Q: Which surface of the target, a TnsA endonuclease N-terminal domain-containing protein from Pseudomonadaceae, does this 63-residue minibinder cover?

Target: MIRRNSKVSNFTNRGQHFGNLWVVYSHKARRSLTIVNDIELCYWLTFLEFQPDVLKFNLHPAFRILPTKTPRKILLTSEATLVDGALEWHLLYSPEKINFDYLAELREHANSCGATLREFTPATIIPHKYKVMPLLKVCACLAAGKEYSLPPEIVSKAQFYIRQRVRGRMSDLYEQLRDFDTATVHYLVARMFVEGRLKVELSPYFFSPSTEWVSA

Starting binder: MKFSVKYMPESLRKPFVKYLKKGLAEGKTPQEAAEEFIEQVQKENPKFDFDSYAIIVKIKPED

A model of the two together, with the target as the first chain:
């Protein structure tokens, strides 16, 4: 079938109408994103929103043209800018549905545009599925605080404590910051986490007292 | 096509499903139709905060 050289989404079910469609707030994008299925949700949370190396991203970017003899549309899953300035093109696909010549041409085109092609499959994404529910709660916390300006006092106190202690449990942070409103403390922790200043051992309950953190 | 919408205000769920069905009939993807609905409701109701919801639209074939 010559008409299907470049799929709308090789993995994300954009052309399929069945499954879950998610709408979730992204702190890095400063808006709600529409996520086309559960696998893409896991990918976005793991490799974009809560990946400390990713500064910003464009999910579901406008199509590009692959400049082959027969021009083909490129529908990337996302484009990401890393904190060091590196550019990545991300493609989620199912190995049984992908044309490997297309991948090779896409990789070369990405390189010519100054970007690195990164490939993701269900096999690379599914092991992270346990992270989805706790990370969605962090997303909800970030959304709730999106209009809130953190007082410099709480930020300074938290940063100093974290740098001095290097690691601890959430209960230690909550005790250190007990003079501040609980919702403000949760938002601060969510902000430090999404911005890569705090590593958190994910448990079913991100904000629970026993959840461990490490200064990043 | 059968839709079920979760984690948004109850009063908006039926209008959302109706909008999705109309958009699909016009050739839009579910993603496009959902984004349009949310944008319009947000514009008409500036105080309402869709960002605070993790909305799930379950899409299933007709039985």
């Amino acid at each position: 079938m010559i008409r299907r050289n470049s799929k709308v989404s090789n993995f994300t079910n954009r052309g399929q109408h069945f499954g879950n469609l998610w709408v979730v707030y992204s702190h890095k994008a400063r808006r709600s994103l529409t996520i086309v299925n559960d696998i893409e949700l896991c990918y976005w949370l793991t490799f974009l929103e809560f990946q400390p190396d990713v500064l910003k991203f464009n999910l579901h970017p406008a199509f590009r043209i692959l400049p082959t003899k027969t021009p083909r549309k490129i529908l990337l899953t996302s484009e990401a800018t890393l904190v060091d300035g590196a550019l990545e093109w991300h493609l989620l696909y199912s190995p049984e549905k992908i044309n490997f010549d297309y991948l090779a041409e896409l990789r070369e085109h990405a390189n010519s545009c100054g970007a690195t092609l990164r490939e993701f499959t269900p096999a690379t994404i599914i092991p992270h599925k346990y992270k989805v529910m706790p990370l969605l709660k962090v997303c909800a916390c970030l959304a709730a605080g999106k209009e809130y300006s953190l007082p410099p006092e709480i930020v300074s106190k938290a940063q100093f404590y974290i740098r001095q202690r290097v690691r601890g449990r959430m209960s230690d942070l909550y005790e250190q910051l007990r003079d501040f409103d609980t919702a403000t403390v949760h938002y601060l922790v969510a902000r430090m986490f999404v911005e890569g200043r705090l590593k958190v051992e994910l448990s079913p309950y991100f904000f629970s007292p026993s959840t461990e953190w490490v200064s990043a | 096509m059968k839709f079920s919408v979760k984690y948004m205000p109850e009063s908006l769920r039926k209008p959302f499903v109706k909008y999705l069905k109309k958009g699909l009939a016009e050739g839009k993807t579910p993603q496009e139709a959902a984004e349009e609905f949310i944008e319009q409701v947000q514009k008409e109701n500036p105080k309402f905060d869709f960002d605070s919801y993790a909305i799930i639209v379950k899409i299933k074939p007709e039985d």

A: It covers an exposed strand, target G19 to Y25, along with nearby H17, F18, S32, T34, V36, H60 and K146. The binder's second strand pairs with that strand, while its second helix and loops reach the surroundings. All structures and binding effects here are model predictions, and experiments might show otherwise.

Q: With this design as the template, what does M1P+A34G do?

A: The pair is predicted to be deleterious. Binder M1 rests against target H17 and F18, A34 in the second helix grazes target L21, and the mutant has no reliable placement. Proline may fit poorly or glycine may loosen the helix.

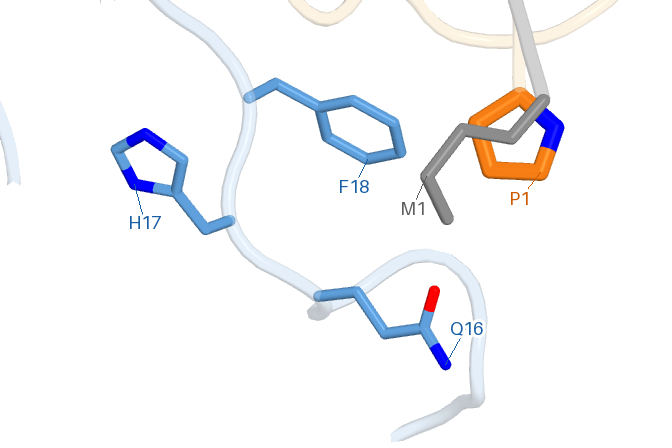
M1P near target H17 and F18, with the old side chain gray, the new one orange and target residues blue. Throughout, dashed lines are the polar contacts of just the one model drawn; a bond that most other predictions lack is treated as absent in the text.

Q: And D49N+I56V?

A: A deleterious effect is predicted. Binder loop residue D49 forms a salt bridge with target K146, and strand residue I56 lies against target N20 and W22. The mutant loses a charge and a carbon together, and its position becomes uncertain, so neither mutation can be singled out.

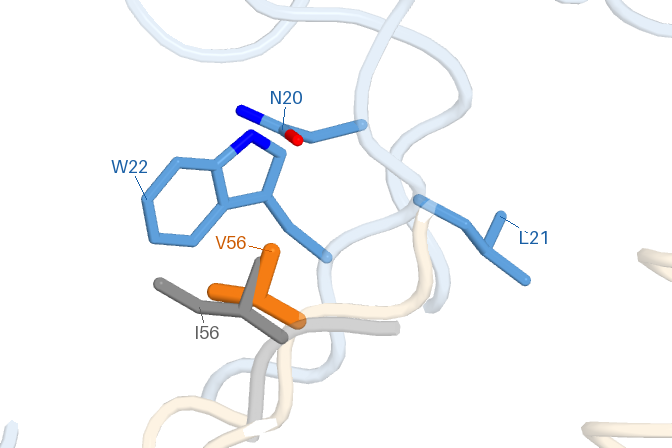
I56V beside target N20, L21 and W22.

Q: How does K60F fare?

A: It is predicted to be neutral. Binder K60, in the second strand, just brushes target F18. The pose shifts, but phenylalanine only skims H17 and F18, apparently gaining little buried surface.

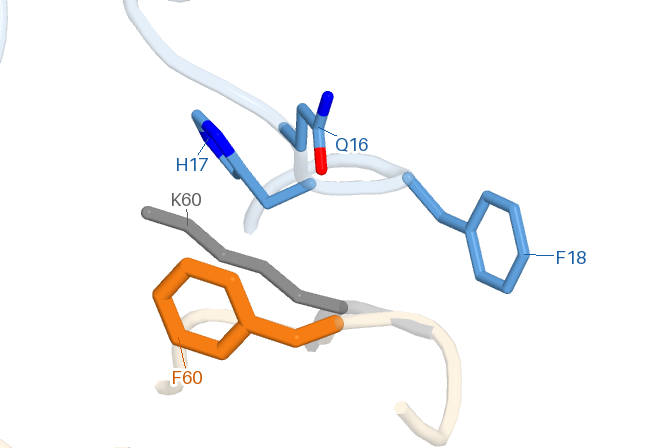
K60F near target H17 and F18, with the old binder laid onto the new pose.

Q: What about I56A+I59T?

A: This mutant is predicted to be deleterious. Besides I56's contacts, the template has I59 against target H17 and F18, its backbone hydrogen-bonded to G19. No dependable pose remains, perhaps because both mutations remove hydrophobic surface from the pairing strand.

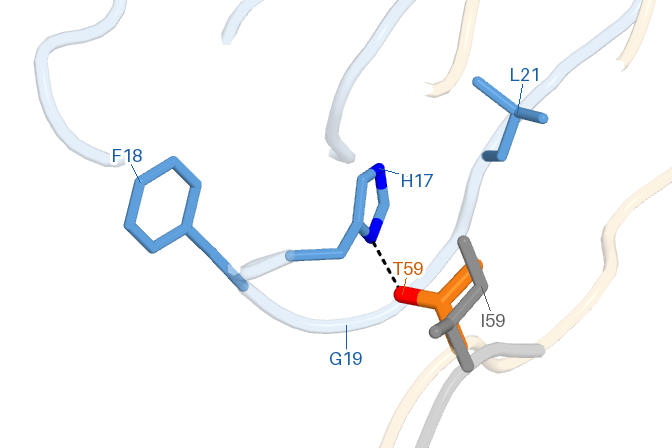
I59T among target H17, F18, G19 and L21.

Q: What happens with I59L?

A: The prediction is deleterious. The mutant docks too uncertainly to tell whether the contacts with target H17, F18 and G19 survive. Leucine is as large and as oily as isoleucine, so shape probably matters, including the strand-favoring branch at isoleucine's beta carbon.

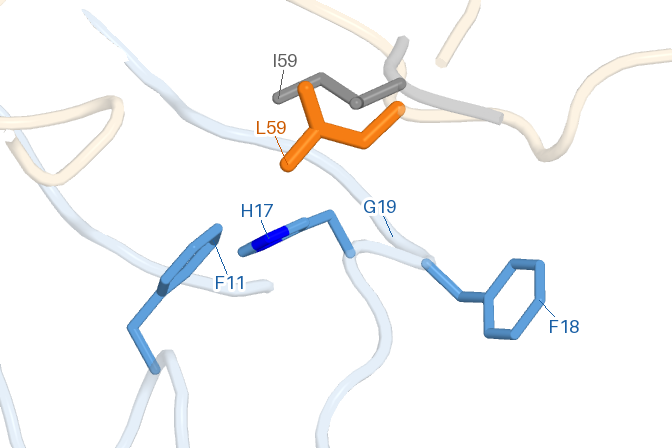
I59L near target F11, H17, F18 and G19.

Q: And the same exchange earlier in that strand, I55L?

A: It is predicted to be strongly deleterious. Binder I55 meets target V23 through both side-chain packing and a backbone hydrogen bond. Leucine gives no trustworthy complex, so hydrophobicity alone seems insufficient.

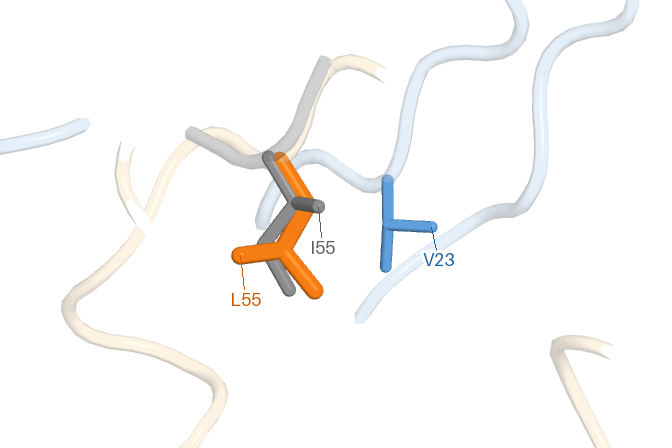
I55L beside target V23.

Q: What does P61S do?

A: Serine here is predicted to be deleterious. Binder P61, just past the strand, sits against target F18, and the mutant's placement is unclear. Proline rings suit aromatic faces and stiffen the backbone, both of which serine would give up.

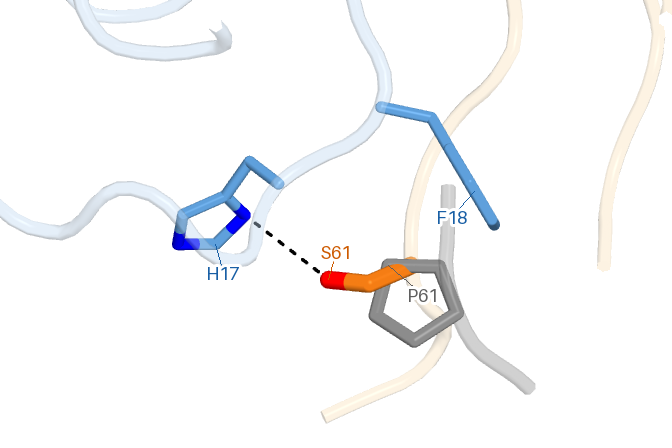
P61S near target H17 and F18.

Q: How about D49Q?

A: A strongly deleterious effect is predicted. The binder's salt bridge to target K146 is no longer possible, and no convincing pose emerges. Glutamine is both uncharged and longer, and either difference could matter.

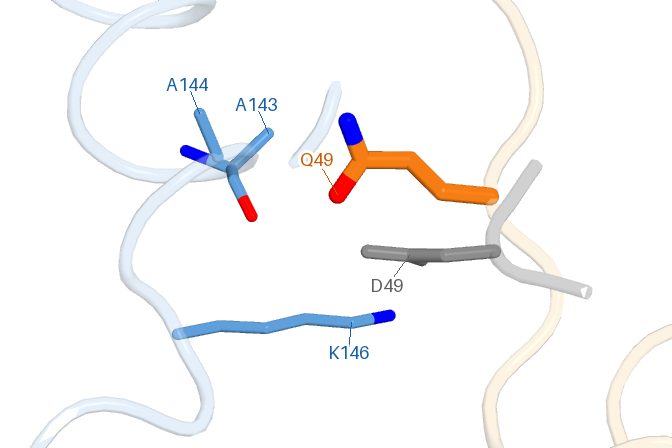
D49Q near target A143, A144 and K146.

Q: And I56L?

A: It is predicted to be beneficial, and this mutant becomes the template. Leucine touches target N20 and W22, just as isoleucine does. Its shape may fit the tryptophan better, though the contacts alone don't explain the gain.

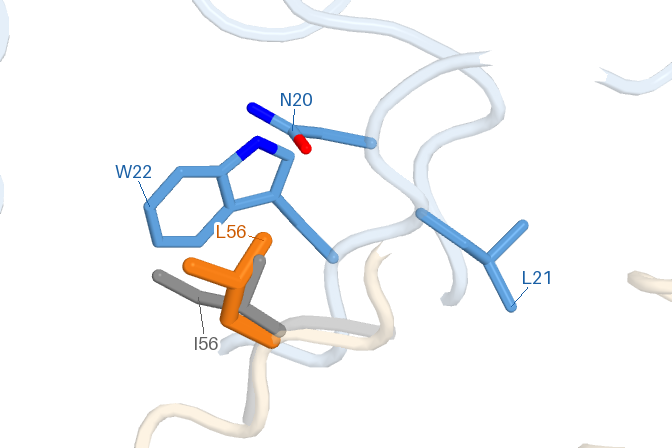
I56L beside target N20, L21 and W22.

Q: What is the effect of D51E?

A: The change is predicted to be neutral, so D51 stays. Both acids in this binder loop touch target Y25, hydrogen-bond to the S32 backbone and form a salt bridge with K146. Glutamate adds contact with R31 but loses the other hydrogen bond to S32, plausibly an even trade.

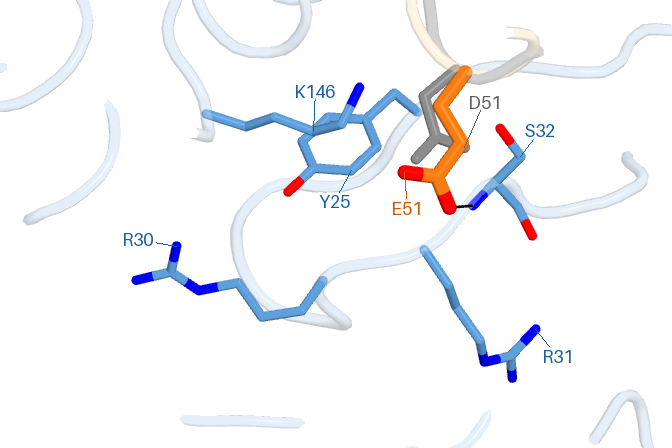
D51E among target Y25, R31, S32 and K146.

Q: What about I55K?

A: On this template it is predicted to be strongly deleterious. A flexible, charged side chain replaces the binder's compact contact with target V23, and the binder's position becomes doubtful.

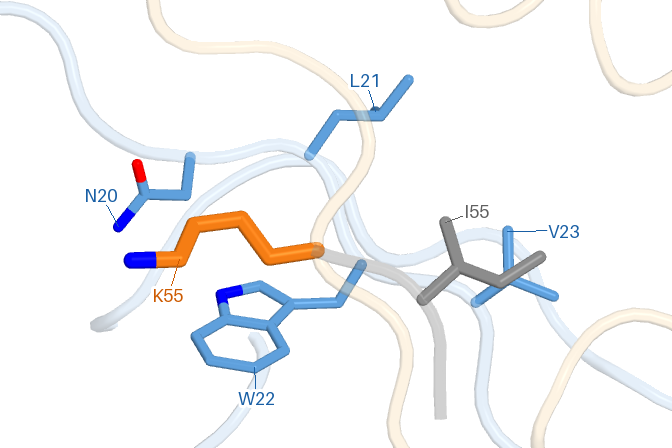
I55K near target L21, W22 and V23.

Q: And I55P?

A: Proline is predicted to be strongly deleterious as well, leaving no credible pose. It lacks an amide hydrogen and distorts strands, which probably disrupts the binder's backbone pairing with target V23.

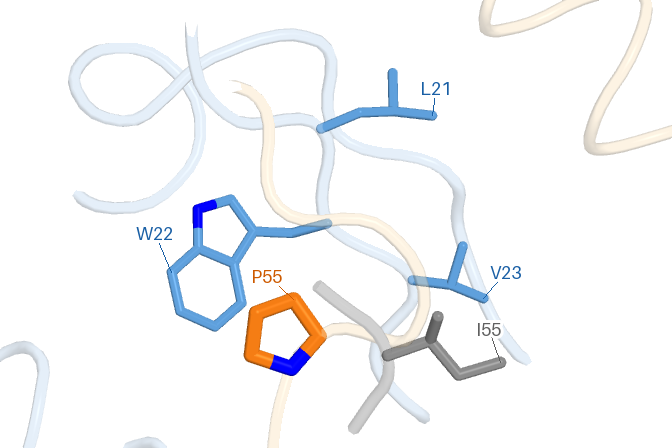
I55P near target L21, W22 and V23, with the mutant laid onto the earlier design's pose.

Q: How does Q31T do?

A: It is predicted to be deleterious. From the binder's second helix, Q31 touches target T34 and V36 and hydrogen-bonds to target H60. Threonine keeps only T34, probably because it is shorter, and it also suits helices less well.

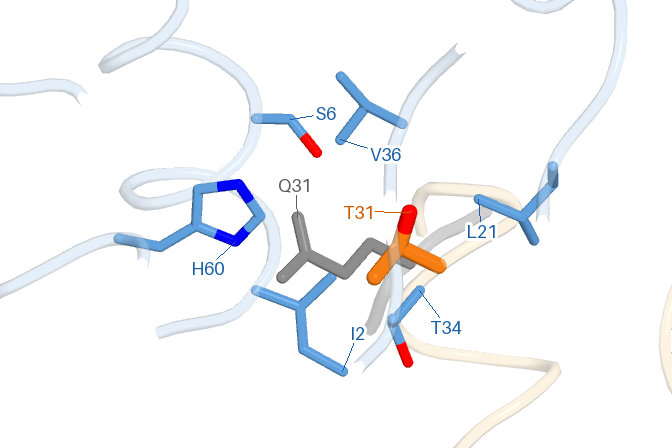
Q31T near target T34, V36 and H60.

Q: What does I55L do with L56 beside it?

A: Again the prediction is strongly deleterious. Binder I55 still pairs with and leans on target V23 in the template, whereas the mutant cannot be placed reliably. The changed neighbor offers no rescue.

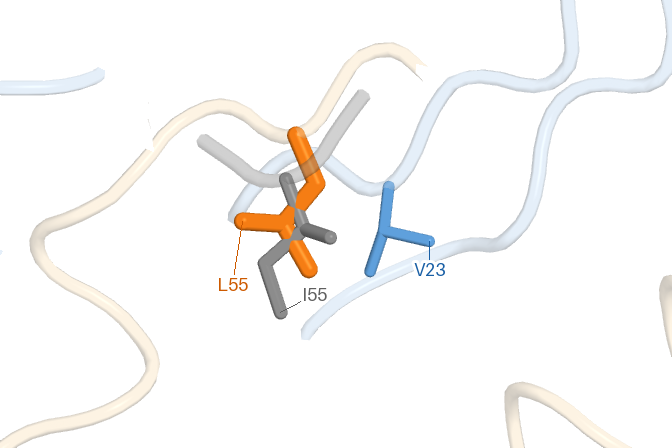
I55L next to target V23.

Q: And D49N without I56V?

A: It is predicted to be beneficial, and joins I56L in the template. Asparagine trades the salt bridge for hydrogen bonds to target K146 and the backbone of A143, while binder Q31 loses its bond to target H60. The charge thus looks dispensable, and glutamine may simply be too long. The earlier pair's loss may stem from I56V, although the templates differ.

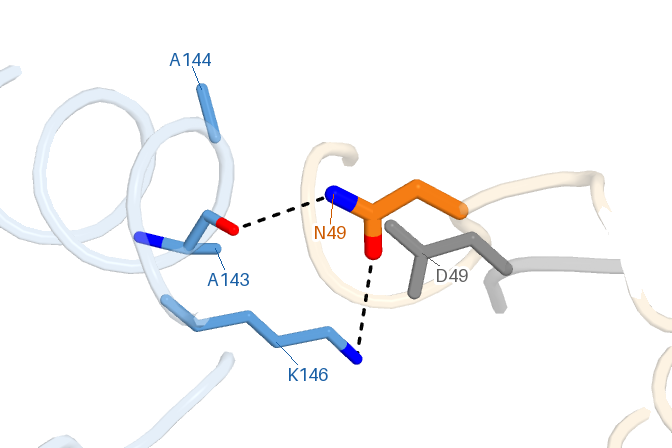
D49N beside target A143, A144 and K146.

Q: What about K6L+K58T?

A: Together they are predicted to be deleterious. Position 6, in the binder's first strand, has no lasting target contact with either residue. K58 grazes target G19 and N20, while threonine hydrogen-bonds to N20. That new bond leaves the loss unexplained.

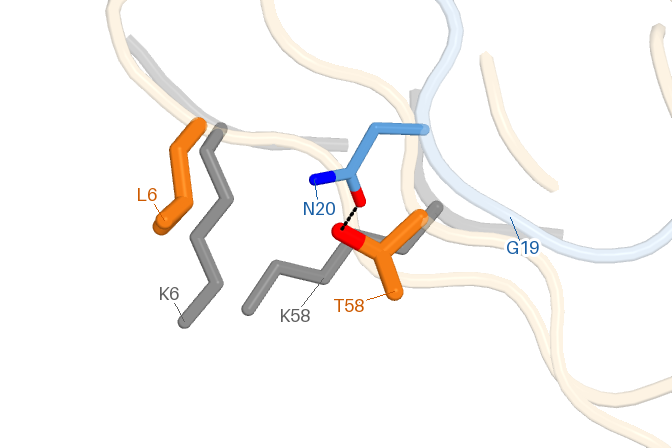
K58T and K6L, with target G19 and N20.

Q: How does I55K fare with N49 present?

A: It is still predicted to be strongly deleterious. In this template, binder I55 holds target V23 mainly through the backbone, yet lysine again leaves the docking unresolved.

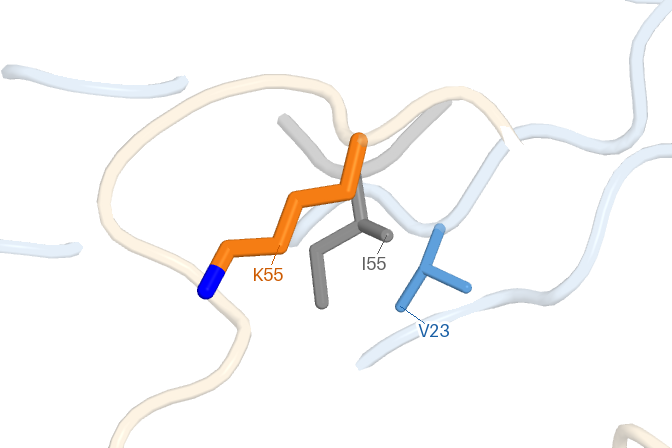
I55K beside target V23.

Q: And S4E+I55K?

A: The pair is predicted to be strongly beneficial, and becomes the template. Binder K55 keeps the backbone bond to target V23 and packs against it, while binder S52 gains contact with target A144. Position 4, in the first strand, has no persistent target contact before or after. Since I55K alone is deleterious on the same template, E4 appears to enable it, perhaps by balancing its charge within the binder. S4E is not tested alone.

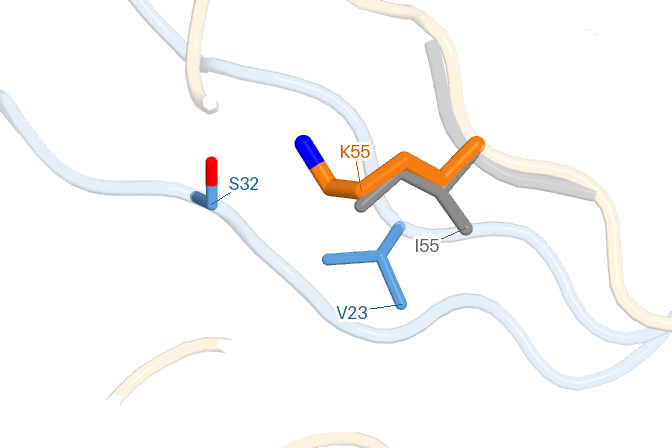
I55K near target V23 and S32.

Q: Which design comes out best overall?

A: The one carrying S4E+D49N+I55K+I56L, which has a confidently modelled interface and is predicted to be far better than the start.

Final binder: MKFEVKYMPESLRKPFVKYLKKGLAEGKTPQEAAEEFIEQVQKENPKFNFDSYAKLVKIKPED

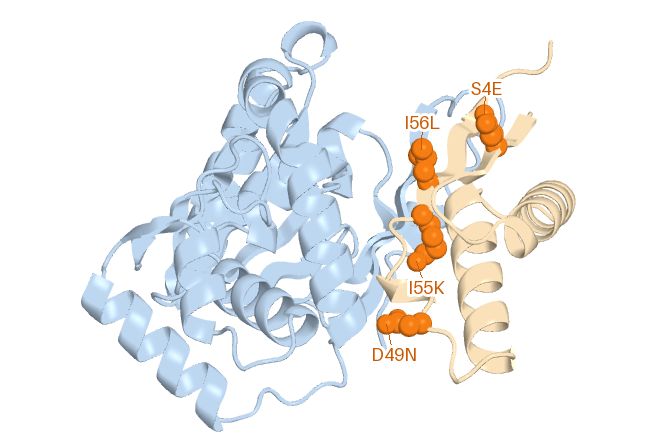
The whole final complex, with the target pale blue, the binder pale orange and side chains that differ from the start as orange spheres.

Q: What does this target want from a binder?

A: The predictions favor a strand whose positions 55, 57 and 59 pair with the backbone of target V23, L21 and G19. Along it, they favor leucine at 56 against target N20 and W22, and isoleucine at 59 followed by proline at 61 against F18. Position 55 takes isoleucine, or better, lysine accompanied by E4.

In the binder's loop, they favor a short amide at 49 for the target's A143 backbone, and either acid at 51 for S32 and K146. In the helix, glutamine is preferred to threonine at 31 near target T34. Binder Y7, E35, I38, S52 and A54 add contacts with target W22, T34, V23, A144 and L136, respectively, though none of them is varied.

The predictions disfavor leucine, proline or lysine without E4 at 55, glutamine at 49, leucine at 59 and serine at 61. Even similar side chains need judging position by position, and alongside the binder's other mutations.